Designing a minibinder against a Chryseobacterium Aha1-like domain

This site asks a binder to bury greasy surface without stranding charges. Aromatic and aliphatic side chains lie among arginines, lysine and aspartates, spread over helices, strands and loops. The target is a Chryseobacterium protein containing an Activator of Hsp90 ATPase homologue 1/2-like C-terminal domain, and the sequence here may cover just one domain.

Target: MDNSFSILHNLEVDATLENVFQMVSVPEFLNEWWTHYCQGTPEPDSEYTFEFSETDILKGKVSKLSAPYEIEFLITEGDKDWIGTKVGFILEETGKGVRISFHHTEWKNTNEHFRQTSFCWALYLRILRKFVEEGLHVPYKDRYTY

Starting 65-residue minibinder: MPKDYENMSPEVIKLFEEGLDEILEIYEEGDKEAAREMLKDANFLKKNKSLKEKIKKLQKIISED

The two are predicted to dock like this:
Amino acid sequence: MDNSFSILHNLEVDATLENVFQMVSVPEFLNEWWTHYCQGTPEPDSEYTFEFSETDILKGKVSKLSAPYEIEFLITEGDKDWIGTKVGFILEETGKGVRISFHHTEWKNTNEHFRQTSFCWALYLRILRKFVEEGLHVPYKDRYTY
Amino acid sequence: MPKDYENMSPEVIKLFEEGLDEILEIYEEGDKEAAREMLKDANFLKKNKSLKEKIKKLQKIISED
């Protein structure tokens, strides 16, 4: 019996469906909360490059896409324990905002890197929420120039 | 994902600090078990000198009991 382990996170974001989908699919917006540099386009089977440094580069192939409701990446290059895993976002309007159902599935074991990755995802998703919601609700966001 | 937790840039450290503040917020809102689990998973960030003291303070407030 093969083991397959998953990182699952759910959160609500007070934003539009379009904004949230852009934050998880458009390279320019992925750079705001996750990557240092990203290339890609949200098309079926297209390849994204997720760069964190010159020596820390992930690649993923879009394995599911239903804009603006879902995007999933099959990780094809990077750390050995990430290769073959899938990172995905499912979005639902809730009347007050958007529910993000995040998954990072198909891990072969729950090593220390799995646990660290789980925390980092939970943290970055909450940072995504904070940036999106503060830009919508905080009139002084420009005090912190980027 | 950042992999060099000891040598993160000030910008990444700031993002992590804001996320750690959320752990306390979750704790104070009443989801204490969720906050405790998040803090346990965050323990590896003690490798970063700028984050170490914040994590120790959160552990005193949240751990426990």

Every structure and binding effect here comes from computer modelling, and none is measured. Each mutant is built on, and compared with, the best design so far, called the working design. Its replacements are kept only if it comes out ahead. The starting binder is the first working design, and it has no reliably predicted position on the target.

1. What's the binding verdict on V12W with L15K? Prediction: indifferent, no real change. In the binder's first helix, Trp12 now rests against target Trp34 and Tyr124, while Lys15 only grazes target Asn31, Glu32, Trp33 and Ile127. The aromatic contact looks attractive but brings the pair no advantage.

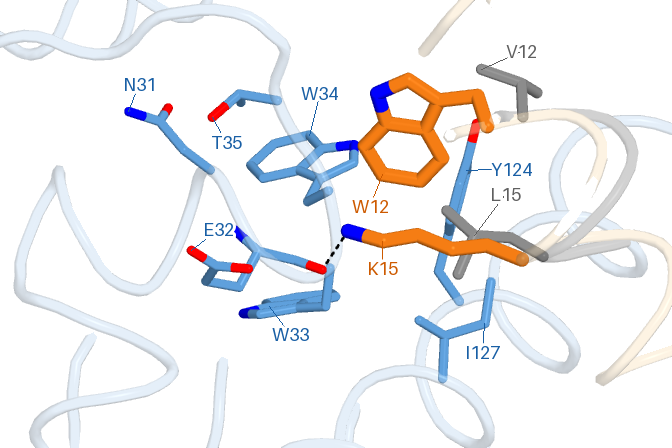
V12W and L15K near target Trp34, Tyr124 and Ile127, with old side chains gray, new ones orange and target residues blue. The close-ups each come from a single predicted structure, whose polar contacts are dashed; the text counts only contacts that most of the models share.

2. Is the E11F and F16L mutant worse at binding than the working design? Prediction: no, they're comparable. The first helix gains an aromatic ring at one position and loses one at another, and the binder's placement stays uncertain.

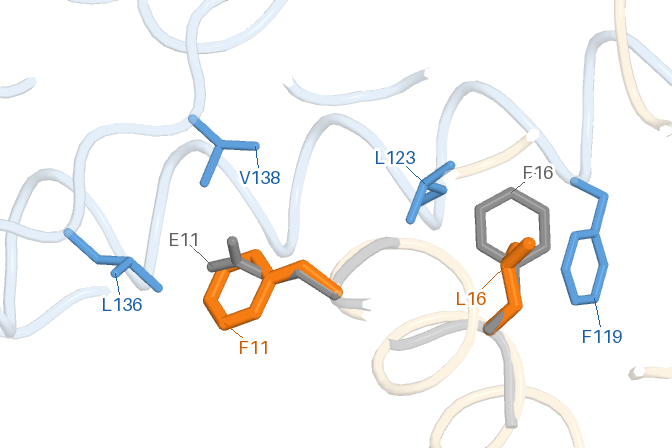
E11F and F16L, binders overlaid, beside target Phe119, Leu123, Leu136 and Val138.

3. Do F16I and F44N improve recognition of the target? Prediction: no, recognition worsens. Each helix loses a phenylalanine, which may cost useful nonpolar surface, though there is no dependable pose to check this against.

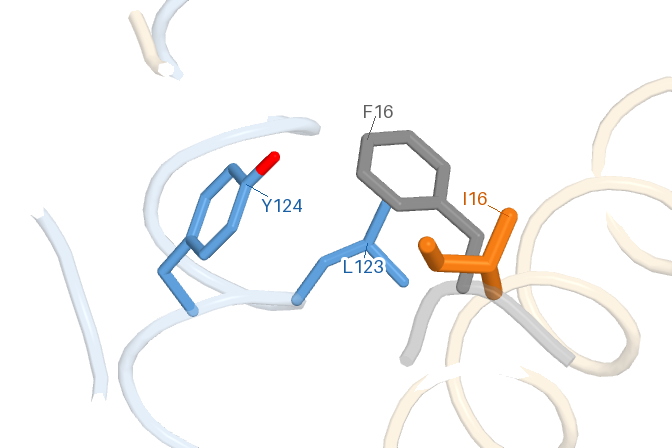
F16I beside target Leu123 and Tyr124.

4. Are L20Q and L45Y harmful or helpful? Prediction: harmful, apparently. A leucine in each helix gives way to something more polar. The binder still finds no definite position, so contacts cannot explain the loss.

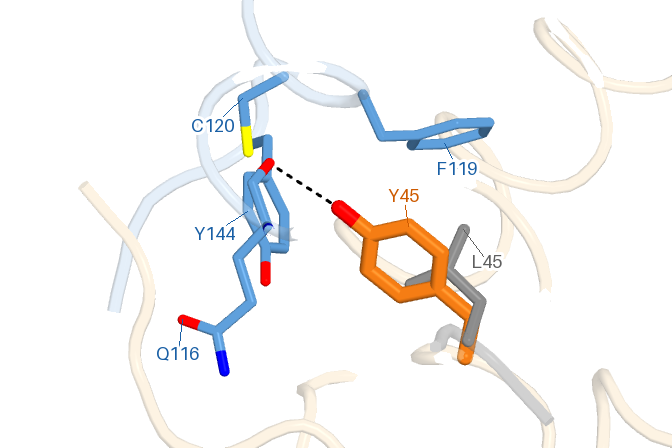
L45Y, binders overlaid, beside target Gln116, Phe119, Cys120 and Tyr144.

5. What's the binding verdict on E18R with A42G? Prediction: indifferent, much the same binding. Reversing a charge in the first helix and removing a methyl group from the second leaves the docking unresolved.

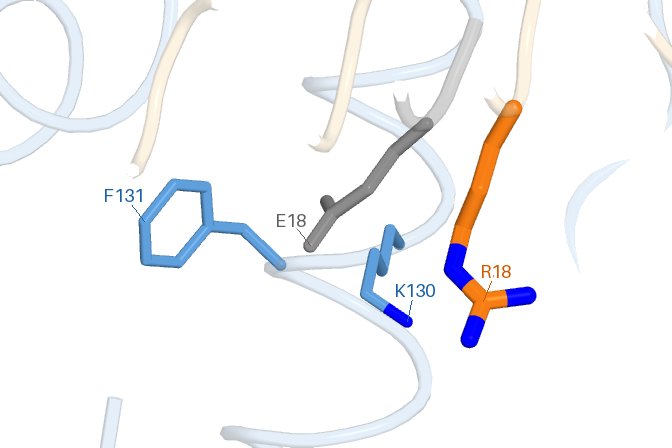
E18R beside target Lys130 and Phe131.

6. Does the K14I and L20P mutant bind worse than the working design? Prediction: yes, worse. Both replacements fall in the first helix. Proline lacks the backbone NH that helical hydrogen bonding needs, a plausible liability, but no trustworthy contacts are available.

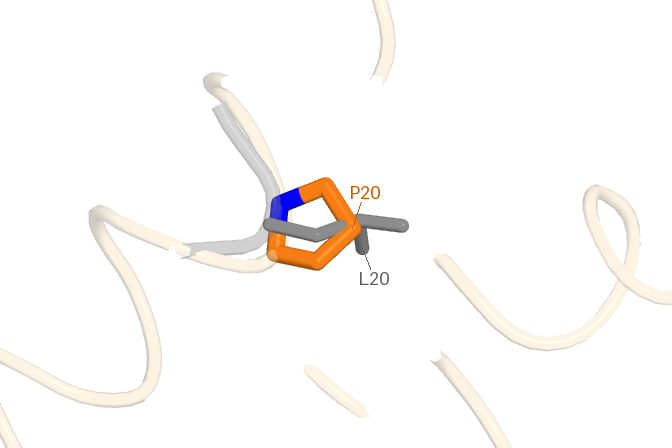
L20P, binders overlaid, with no target residue close enough to draw.

7. Do Y5L and K14W improve recognition? Prediction: no, recognition is essentially unaffected. Neither Leu5, in the binder's opening loop, nor Trp14, in its first helix, touches the target consistently.

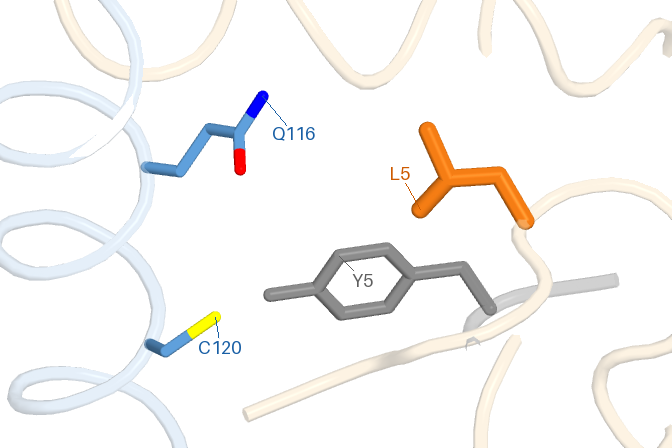
Y5L beside target Gln116 and Cys120.

8. Are G19F and E22N harmful or helpful? Prediction: harmful, it seems. The first helix acquires a bulky ring and sheds a negative charge. The pose remains uncertain, leaving the cause open.

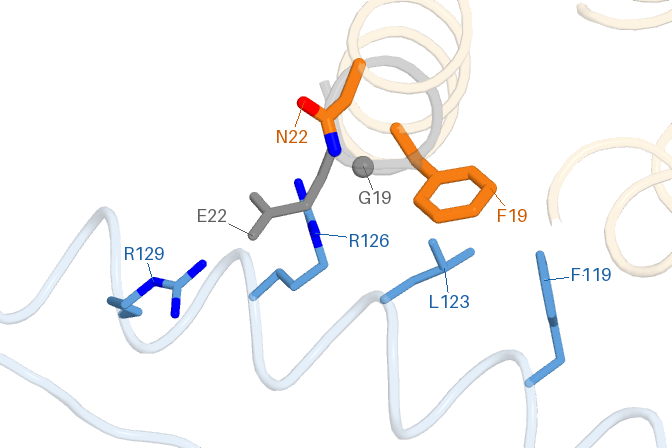
G19F and E22N beside target Phe119, Leu123, Arg126 and Arg129.

9. What's the binding verdict on P2I with E11L? Prediction: favorable, much stronger binding. The binder now has a defined position. Ile2, in the opening loop, packs against target Tyr124 and hydrogen-bonds to it through the backbone. Leu11, in the first helix, meets target Val138, a nonpolar neighbor that probably suits leucine better than glutamate. The credit can't be divided, and both replacements enter the working design.

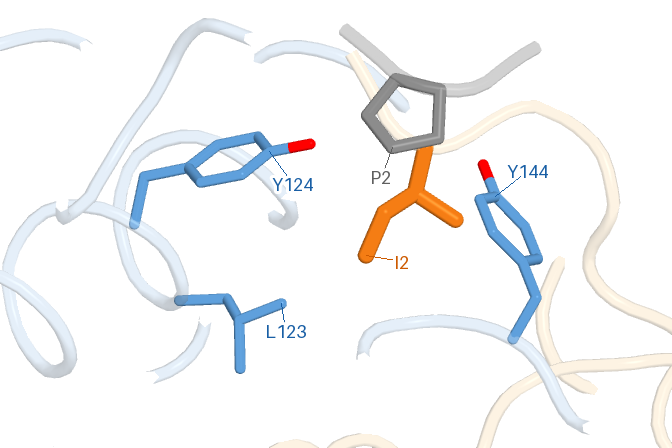
P2I beside target Leu123, Tyr124 and Tyr144.

10. Is the I2V and D4E mutant a worse binder than the working design? Prediction: yes, far worse. The shorter Val2 keeps the hydrogen bond to target Tyr124 but loses the packing, and residue 4 moves from target Tyr144 to Thr145. Despite some new contacts elsewhere, binder Lys3 and Asn7 lose backbone hydrogen bonds to Tyr144 and Thr145, respectively. The opening loop seems to need a precise fit.

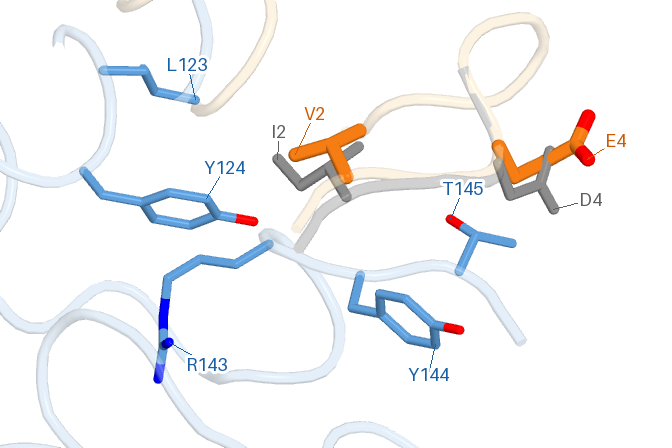
I2V and D4E beside target Tyr124, Tyr144 and Thr145.

11. Do G19I and D41R improve recognition? Prediction: no, recognition worsens sharply. Where Gly19 hardly reached the target, Ile19 lies against its Phe119, Ala122, Leu123 and Arg126. In the second helix, however, Asp41's salt bridge to target Arg115 and contact with Phe119 disappear. Arg41 hydrogen-bonds to target Ser118 and sits against Phe114 and Arg115, where like charges may repel. Binder Lys3 also loses its salt bridge to target Asp79.

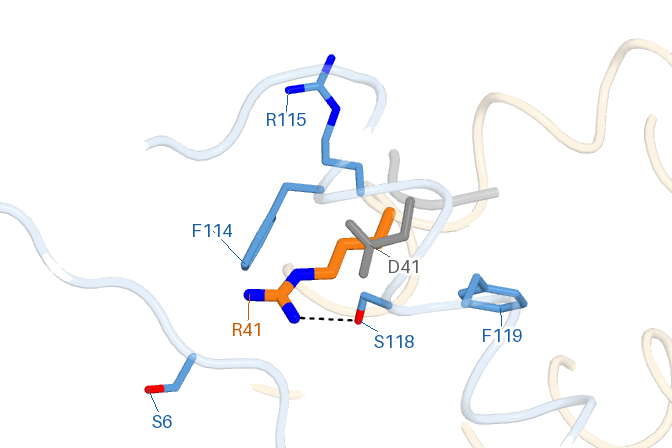
D41R beside target Phe114, Arg115, Ser118 and Phe119.

12. Are L20E and K40E harmful or helpful? Prediction: very harmful, apparently. Leu20 had covered part of target Phe119, while Lys40 lay near the like-charged target Arg115. Glu40 looks a better electrostatic match, yet the binder loses its defined position, perhaps because Glu20 brings charge to a greasy contact.

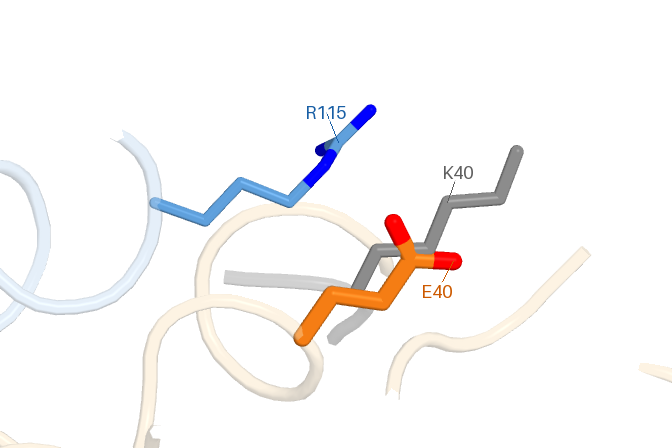
K40E, laid onto the working design's pose, beside target Arg115.

13. What's the binding verdict on G19D with A42L? Prediction: unfavorable, far weaker binding. Gly19 had skimmed target Phe119 and Arg126, and Ala42 had fitted against Phe119. Now no reliable pose emerges. Aspartate may be costly to bury, or leucine too big for alanine's space.

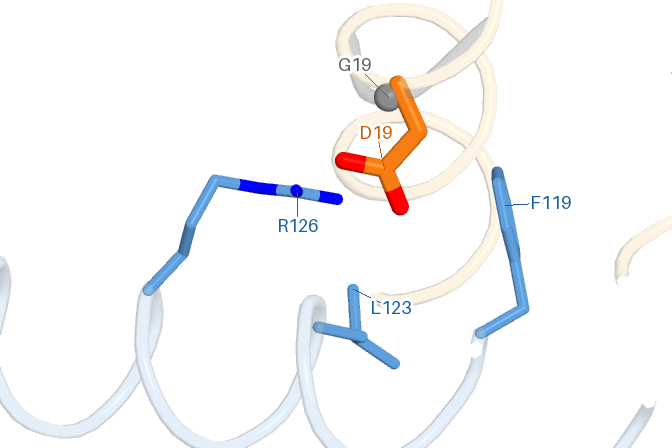
G19D, laid onto the working design's pose, beside target Phe119, Leu123 and Arg126.

14. Is the I2K and K3R mutant worse at binding than the working design? Prediction: yes, by a wide margin. Lys2 abandons target Tyr124. Arg3 gives up lysine's salt bridges to target Asp56 and Asp79, reaching Tyr144, Thr145 and Tyr146 instead. The binder shifts, and its Met1 leaves target Trp82, Cys120 and Tyr124. Keeping a positive charge at position 3 is evidently not enough to hold this loop in place.

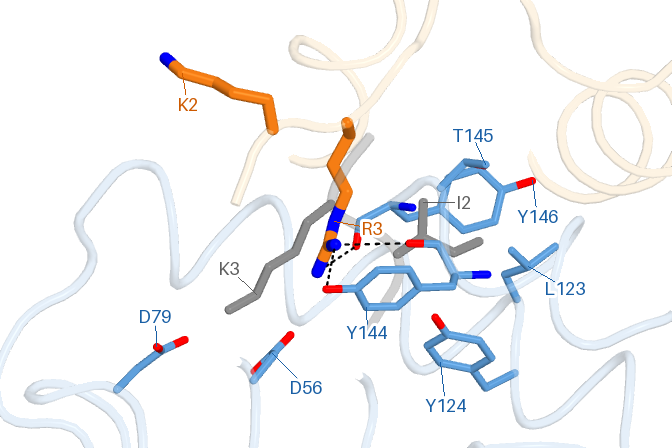
I2K and K3R beside target Asp56, Asp79, Tyr124 and Tyr144.

15. Do L11V and L45Y improve recognition? Prediction: no, it deteriorates badly. The leucines had touched target Val138 and Phe119, respectively, and the mutant can no longer be placed with confidence. Valine may fall short, or tyrosine may crowd the interface.

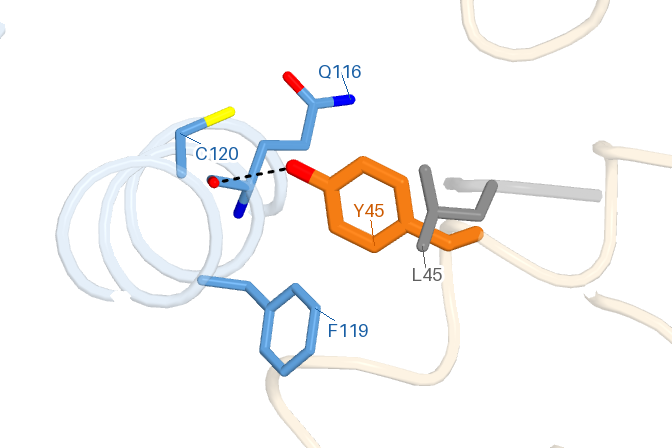
L45Y beside target Gln116, Phe119 and Cys120.

16. Are L20R and K40E harmful or helpful? Prediction: seriously harmful, it appears. The pose again becomes uncertain. Either charge at position 20 plausibly serves target Phe119 less well than leucine. But mutant 12 also carries K40E, so losing Lys40's packing against target Arg115 could matter in both.

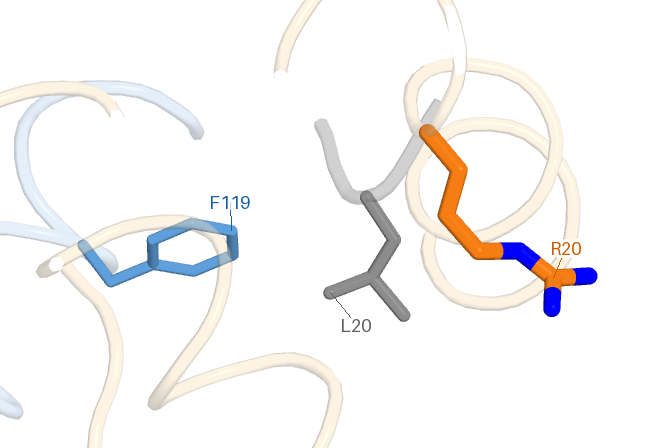
L20R, laid onto the working design's pose, beside target Phe119.

17. What's the binding verdict on S9I with E37Y? Prediction: unfavorable, much weaker binding. Ser9, just before the first helix, had hydrogen-bonded to the backbone of target Asp142 and Arg143, and Glu37 had paired with target Arg115. Isoleucine has no hydroxyl and tyrosine no charge, which may explain why the binder no longer settles.

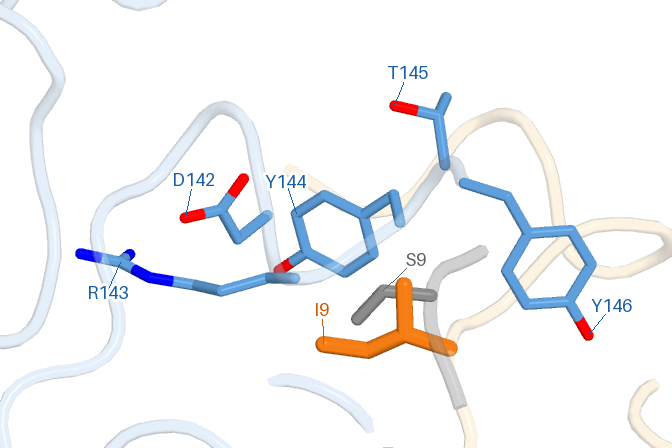
S9I beside target Asp142, Arg143 and Tyr144.

18. Does the N7Y and E22L mutant bind worse than the working design? Prediction: yes, much worse. Asn7 had made backbone hydrogen bonds with target Thr145 and leaned on Tyr146, while Glu22 just brushed target Arg126. No convincing pose remains. A bulky ring may disturb the loop pairing, and leucine forfeits any charge attraction to the arginine.

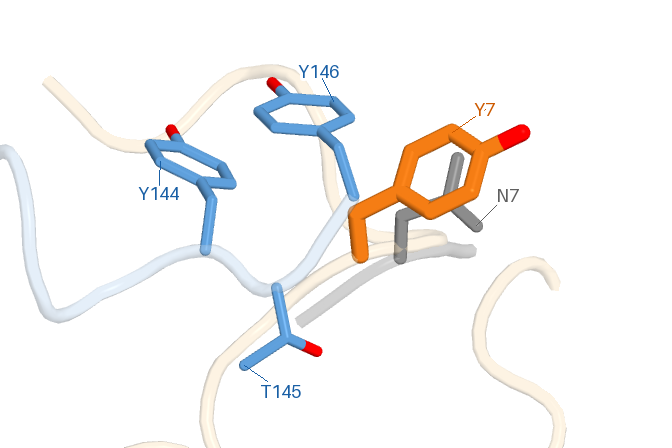
N7Y beside target Tyr144, Thr145 and Tyr146.

19. Do V12I and G19L improve recognition? Prediction: yes, recognition improves. Ile12 keeps valine's contact with target Arg143 and extends to Leu123. Leu19 turns glycine's glancing touch into packing against target Phe119, Ala122, Leu123 and Arg126, and binder Glu18 gains a salt bridge to Arg126. Fuller nonpolar coverage is the likely reason, and both replacements are kept. Ile19 touched the same residues in mutant 11, which suggests that D41R caused that loss, though nothing isolates it.

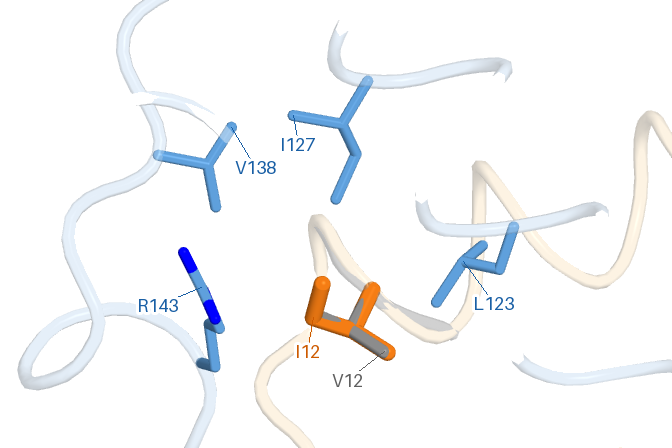
V12I beside target Leu123, Ile127, Val138 and Arg143.

The best design overall carries P2I, E11L, V12I and G19L. Its modelled interface is confident, and its predicted binding is far better than the start's.

Final design: MIKDYENMSPLIIKLFEELLDEILEIYEEGDKEAAREMLKDANFLKKNKSLKEKIKKLQKIISED

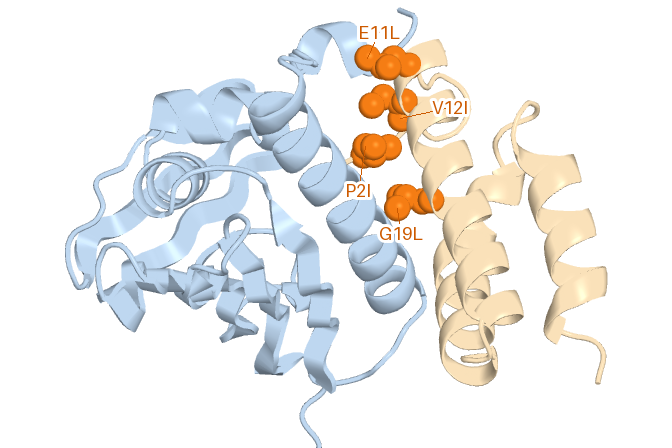
The final complex, with the target pale blue, the binder pale orange and side chains that differ from the start as orange spheres.

What does this target want? Because replacements always come in pairs, lessons about single positions are inferences. The predictions favor a nonpolar face over the target helix bearing Phe119 and Leu123, supplied by binder Ile12, Leu15, Phe16, Leu19, Leu20, Ile23, Phe44 and Leu45, with a small Ala42. Leu11 extends that face to target Val138.

They also favor a closely fitted opening loop. Binder Met1 and Ile2 lie against target Tyr124, Lys3 pairs with target Asp56 and Asp79, and the compact polar Asp4, Asn7 and Ser9 hydrogen-bond along the target's tail from Asp142 to Tyr146. Around the rim, acids meet the target's positive charges: binder Glu37 and Asp41 at Arg115, and Glu18 and Glu22 at Arg126.

The predictions argue against charges on the face covering target Phe119, shorter side chains at binder positions 2 and 11, extra bulk at 7, 9, 42 and 45, and removing the acids that face target Arg115.